Side-chain choices for a nanobody against a PepSY domain protein

The target is a PepSY domain-containing protein from Rhodospirillales, possibly one domain of the full protein, with this sequence: MRHLSSLALGLATLLAAGSAFASDDLCTGTGPTKTEAEVRALYEGQGYKIRKFETDDGCYEIKGTDAAGKKVEVYINPWTGEAVKTKTYN

The site is one face of a helix, together with nearby loops. The binder is a nanobody that starts from this sequence: EVQLVESGGGLVQAGGSLRLFCAASGFTVSNYVMAWLRQAPGKRREWVALIIQNGKTYYADSVKDRFTISRDNAKNTVSLQMNSLKPEDTAIYFCARLVNVTYDLWGQGTQVTVSS

The two are predicted to dock like this:
Amino acid sequence: MRHLSSLALGLATLLAAGSAFASDDLCTGTGPTKTEAEVRALYEGQGYKIRKFETDDGCYEIKGTDAAGKKVEVYINPWTGEAVKTKTYN
Amino acid sequence: EVQLVESGGGLVQAGGSLRLFCAASGFTVSNYVMAWLRQAPGKRREWVALIIQNGKTYYADSVKDRFTISRDNAKNTVSLQMNSLKPEDTAIYFCARLVNVTYDLWGQGTQVTVSS
């Protein structure tokens, strides 16, 4: 399928995957992403309460409270489910 | 020494029910997030259900209201009750332990085949 060849060319730019490539996205990755439902389960499984779920800068973003009840915004890599940035509010 | 062993798979007719069991050794299931995943022929492994430490459960949309994950802390097991089975549910079902956001321990899998 020629689609894989075009995507492979885009993936070939992963050699510049030191994130210096033209993309300013905070989150990058390859292959299928986790769905919103699975990510909600992963974070609620860690004690988060999610009020809002968004996509921004290539990341998932959750807004809510962490396990300690602190108000947070968490940027999550959609490919790994890992938090890459967390803003905490009082 | 940590291990997960699935059982209870088999052949069942569409509309039927089946219960899978996952026995854990070397760790306590209630201290971890535990999950069931499945892999159908020719498809990627997908998450099915998850139970967290306080007992709250989560389901993929495709199985919601038909499947129930549960935990028996006395027996150190996790179960998956599967009702209203469809041919699309045919897959190898895996029990897994989640640490952070990584499935770090897997069972060998148990085959579920749903005939029409």

Numbering runs sequentially along each chain and follows no antibody scheme. All structures here are computed rather than measured, and each verdict on binding is a prediction drawn from a modelled interface.

At the start, the binder's framework residue Arg44 rests against target Pro32, and framework Trp47 against target Ala37 and Glu38. Val33 of CDR1 and Leu50, Ile52, Lys56 and Tyr58 of CDR2 cover target Ala41, Glu44 and Gly45. In CDR3, Leu98, Val101 and Tyr103 between them reach target Glu38, Leu42, Gly81 and Glu82. Each mutation is made in the binder, on the running best, and judged against it.

Q: What is the verdict on Y58Q?

A: Unfavourable, with much weaker predicted binding. Tyr58 in CDR2 lies against target Ala41 and Glu44 and hydrogen bonds to the latter, whereas the mutant cannot be placed reliably. Glutamine can also form hydrogen bonds, so the missing ring is the likelier problem.

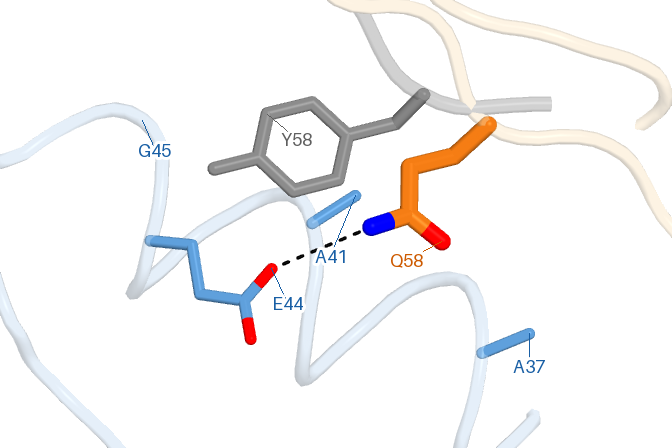
Y58Q is shown with the old side chain in gray, the new one in orange, and target Ala37, Ala41, Glu44 and Gly45 in blue. Here and below, any dashes link polar atoms that lie close in one sampled model; the text counts only contacts that most of the models share.

Q: In what direction, if any, would Y58T move binding to the target?

A: Downward, by prediction. Tyrosine's contacts with target Ala41 and Glu44 again give way to an uncertain pose. Threonine keeps a hydroxyl but is probably too short to cover this part of the helix. The starting design remains the running best.

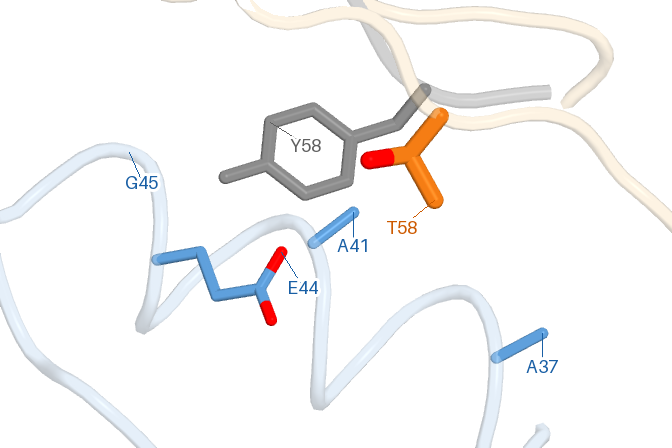
Y58T is shown beside target Ala37, Ala41, Glu44 and Gly45.

Q: True or false: V33G would cost the binder some of its binding.

A: False; it gains a great deal of predicted binding. Val33 in CDR1 touches target Gly45, while glycine makes no lasting contact. Target Glu44 also loses its salt bridge to binder Lys56 and its hydrogen bond to binder Tyr58. These losses do not explain the gain, though removing a branched side chain may let the helix settle more comfortably. V33G is carried forward.

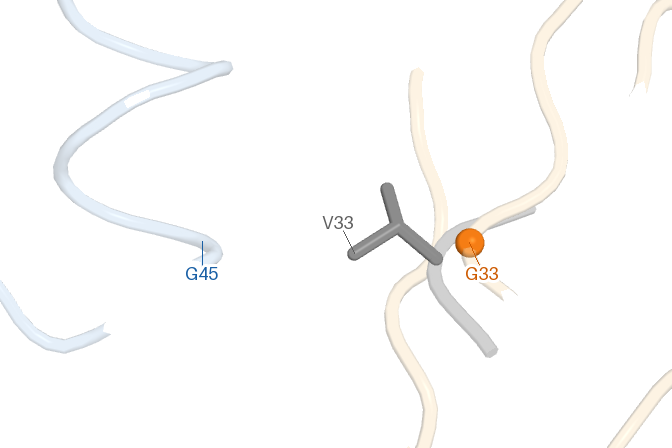
V33G is shown with target Gly45.

Q: Does the Y103L mutant hold on to the target more tightly?

A: Seemingly not; its modelled grip loosens sharply. Tyr103 in CDR3 hydrogen bonds to target Glu38, and the mutant has no dependable pose. Leucine offers no polar group to that carboxylate, which may account for the loss.

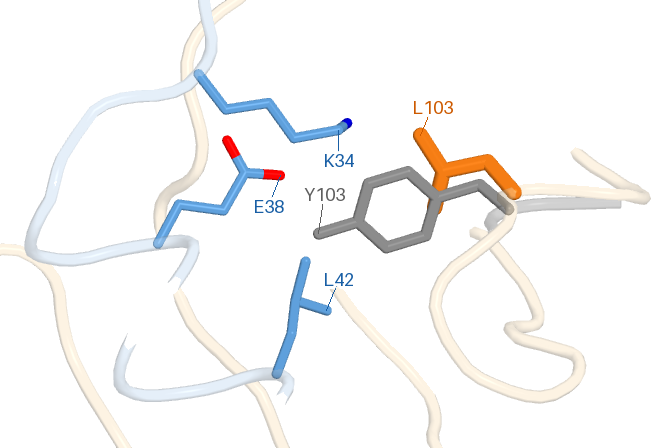
Y103L is laid onto the earlier design's pose, with target Lys34, Glu38 and Leu42.

Q: Is the L98M mutant a weaker or stronger partner for the target?

A: Much weaker, the prediction suggests. Leucine and methionine at this CDR3 position both meet target Leu42, so the contacts leave the result unexplained. Perhaps the longer, more flexible methionine fits less snugly.

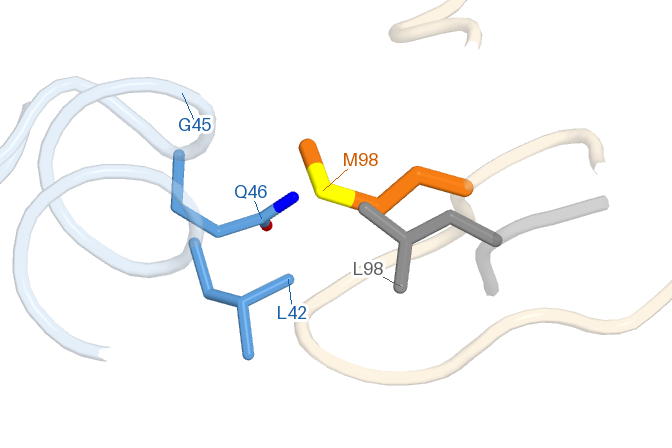
L98M is shown near target Leu42, Gly45 and Gln46.

Q: Is Y58W best classed as affinity-enhancing, affinity-reducing or neutral?

A: Affinity-enhancing, as computed. In the running best, Tyr58 touches target Ala41 and Glu44 without a hydrogen bond. Tryptophan keeps those contacts, extends to target Gly45 and restores a hydrogen bond to Glu44. Its broad ring plausibly suits the flat surface that alanine and glycine leave on a helix, and its ring NH can serve as a donor. Y58W joins V33G in the running best.

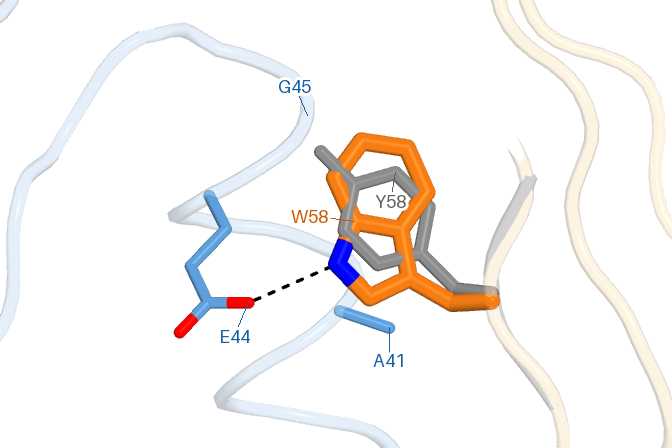
Y58W is shown with target Ala41, Glu44 and Gly45.

Q: What is the verdict on V101A?

A: Unfavourable, with a large drop in predicted binding. Val101 in CDR3 now sits against target Leu42, Tyr43 and Glu82, whereas alanine reaches only Tyr43. Valine's methyl groups seem to fill the space between the target's helix and the neighbouring loop.

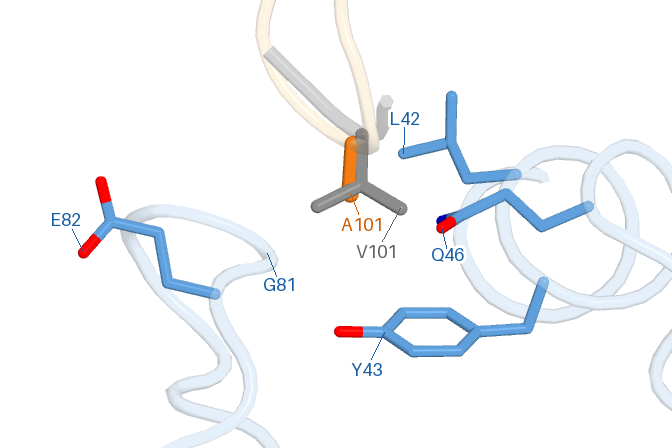
V101A is shown among target Leu42, Tyr43, Gln46, Gly81 and Glu82.

Q: Which way, if at all, would I52S move binding?

A: Upward, in the model. Serine at this CDR2 position touches target Gly45 just as isoleucine does, and binder Leu50 gains contact with target Leu42. A smaller side chain may allow a closer approach to the helix. The running best becomes V33G/I52S/Y58W.

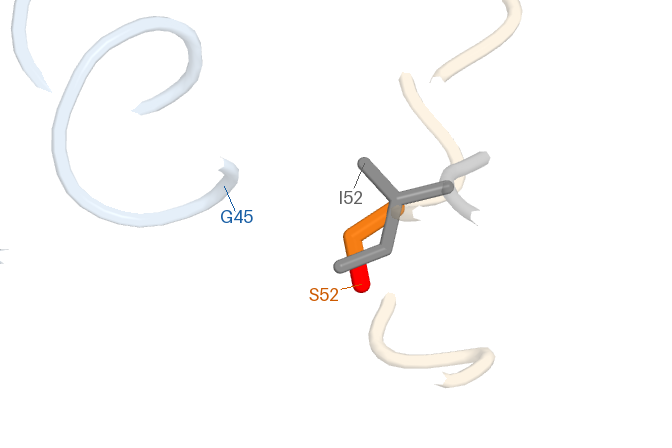
I52S is shown with target Gly45.

Q: True or false: Y103G would cost the binder some of its binding.

A: True, and the predicted loss is large. By now binder Tyr103 both hydrogen bonds to target Glu38 and leans on target Leu42. Glycine has no side chain for either job, a likely reason why the mutant finds no convincing placement.

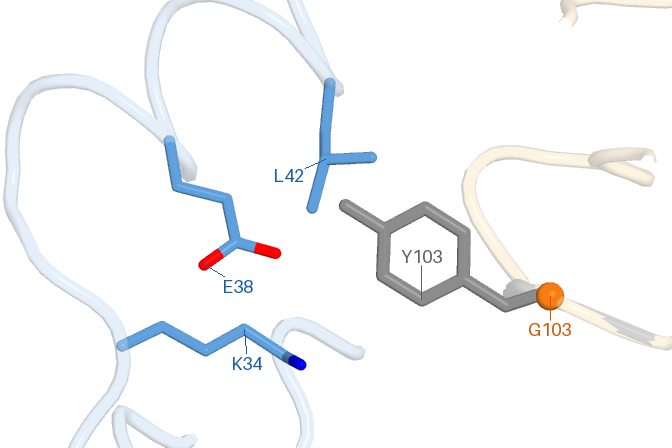
Y103G is laid onto the earlier design's pose, with target Lys34, Glu38 and Leu42.

Q: Does the W58N mutant grip the target more tightly?

A: Seemingly not; its predicted hold is far looser. Asparagine keeps the contact with target Ala41 and a hydrogen bond to Glu44, but loses tryptophan's packing against Glu44 and Gly45. Binder Lys56 comes to touch target Glu44, while binder Tyr103 leaves target Leu42. A hydrogen bond apparently cannot stand in for the aromatic surface.

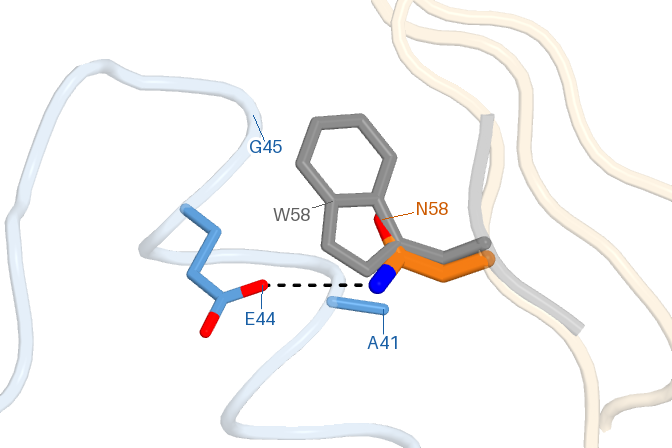
W58N is shown beside target Ala41, Glu44 and Gly45.

Q: Does V101W make a weaker or stronger partner?

A: A far weaker one, by prediction. Tryptophan retains valine's contacts with target Leu42, Tyr43 and Glu82 and adds target Gln46, Tyr48 and Gly81. However, binder Thr102 loses its hydrogen bond to target Glu82. The bulky ring may push CDR3 out of position, so touching more of the target need not mean fitting it better.

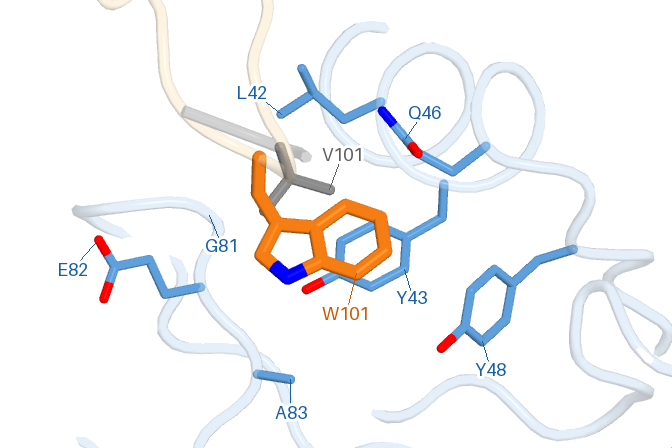
V101W is shown among target Leu42, Tyr43, Gln46, Tyr48, Gly81, Glu82 and Ala83.

Q: Is N100H affinity-enhancing, affinity-reducing or neutral?

A: About neutral, as computed. Asn100 in CDR3 makes a backbone hydrogen bond to target Gln46, and histidine keeps it while adding a further bond to that residue. The new bond may do little more than replace one to water. The running best keeps Asn100.

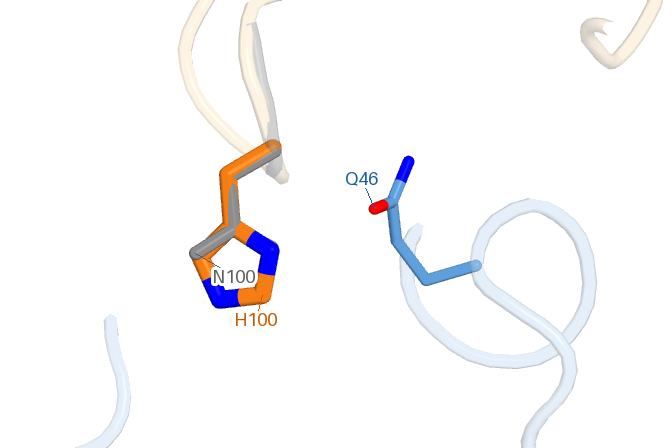
N100H is shown with target Gln46.

Q: What is the verdict on L98A?

A: Unfavourable, with weaker predicted binding. Alanine only grazes target Leu42, where leucine sits firmly, and binder Thr102 trades its hydrogen bond to target Glu82 for simple contact. The shorter side chain probably leaves a gap in the hydrophobic packing.

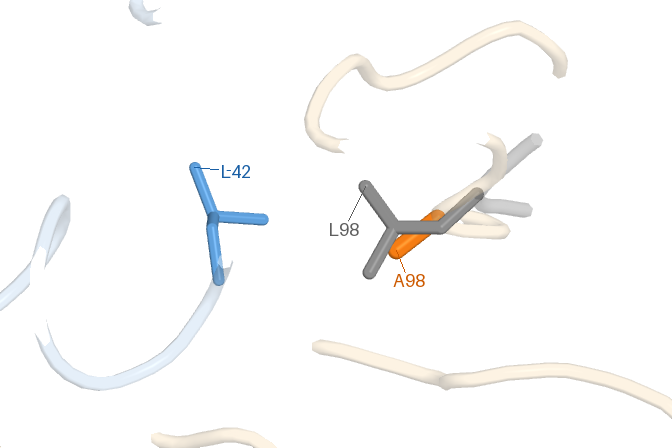
L98A is shown with target Leu42.

Q: In what direction, if any, would Y103E move binding?

A: Steeply downward, in the model. Tyrosine's interactions with target Glu38 and Leu42 give way to a pose that cannot be trusted. Glutamate lacks the ring and would bring a negative charge close to Glu38. Since uncharged leucine and glycine also fare badly here, repulsion is probably only part of the explanation.

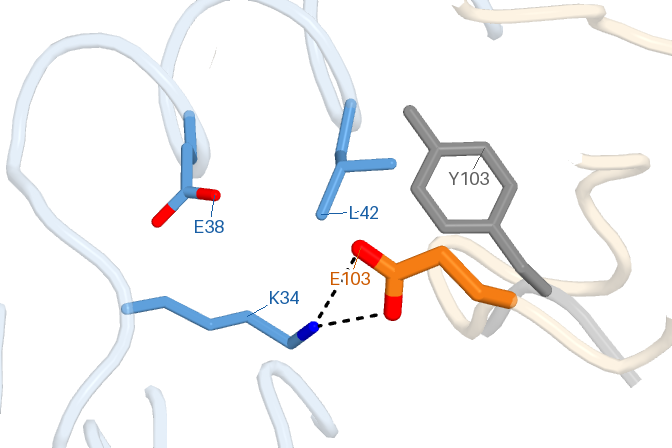
Y103E is shown near target Lys34, Glu38 and Leu42.

Q: True or false: L98F would cost the binder some of its binding.

A: True; much of the predicted binding is lost. Phenylalanine still meets target Leu42, so the contacts give no clear cause. With methionine also very costly and alanine less so, this space seems to match leucine's shape and to tolerate a gap better than a misfit.

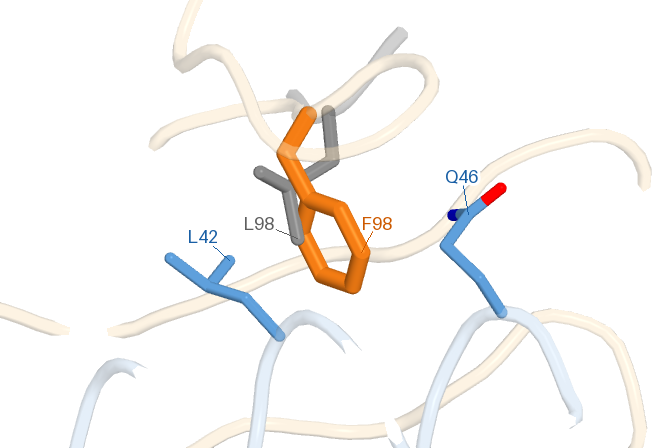
L98F is shown beside target Leu42 and Gln46.

Q: Does the S52T mutant hold on to the target more tightly?

A: Seemingly not; its computed grip loosens greatly. Threonine still touches target Gly45, but binder Leu50 loses the contact with target Leu42 that appears with serine. Threonine and isoleucine both branch at the beta carbon, which suggests that bulk near the backbone holds CDR2 away from the helix.

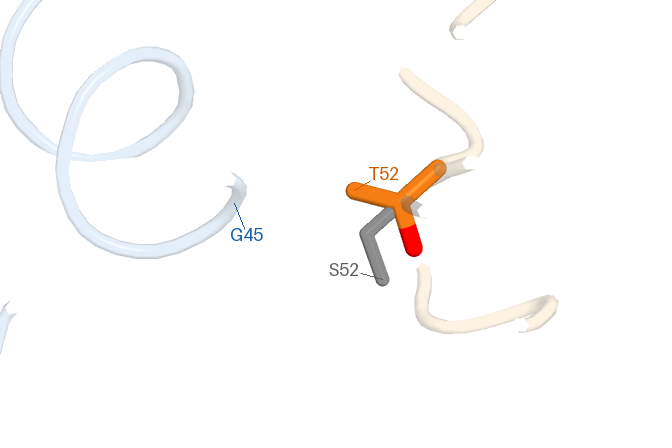
S52T is shown with target Gly45.

The best design overall is V33G/I52S/Y58W, which has a confidently modelled interface and is predicted to bind far better than the start. Its sequence is: EVQLVESGGGLVQAGGSLRLFCAASGFTVSNYGMAWLRQAPGKRREWVALISQNGKTWYADSVKDRFTISRDNAKNTVSLQMNSLKPEDTAIYFCARLVNVTYDLWGQGTQVTVSS

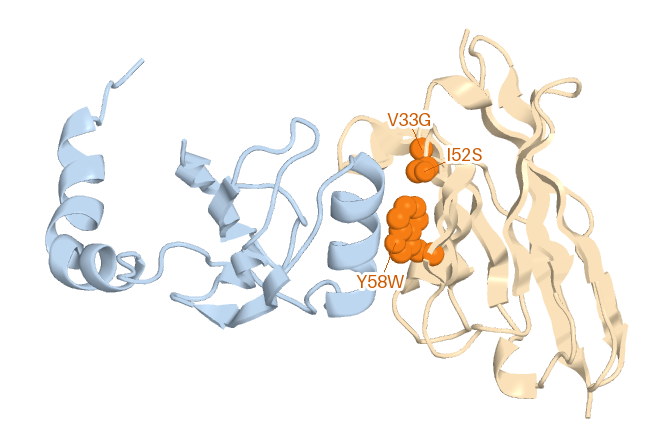
The whole final complex is shown with the target in pale blue, the binder in pale orange and the side chains that differ from the start as orange spheres.

The predictions favour a binder that lies close along the target helix. Opposite target Gly45 they favour small, unbranched residues, with glycine at binder position 33 and serine at 52. Position 58 does best with a broad aromatic ring over target Ala41, Glu44 and Gly45, with tryptophan ahead of tyrosine. Around target Leu42, the preferred binder residues are the medium-sized hydrophobic Leu98 and Val101, along with Tyr103, which also hydrogen bonds to target Glu38. Position 100 accepts asparagine or histidine. Binder Arg44, Trp47, Leu50 and Thr102 complete the modelled interface, though no mutant tests them.

The changes to avoid, by the same predictions, are beta-branching at 33 or 52, smaller polar residues at 58, loss of the tyrosine at 103, and either shrinking or enlarging the side chains at 98 and 101. Throughout, a good match in shape appears to matter more than an extra contact or hydrogen bond.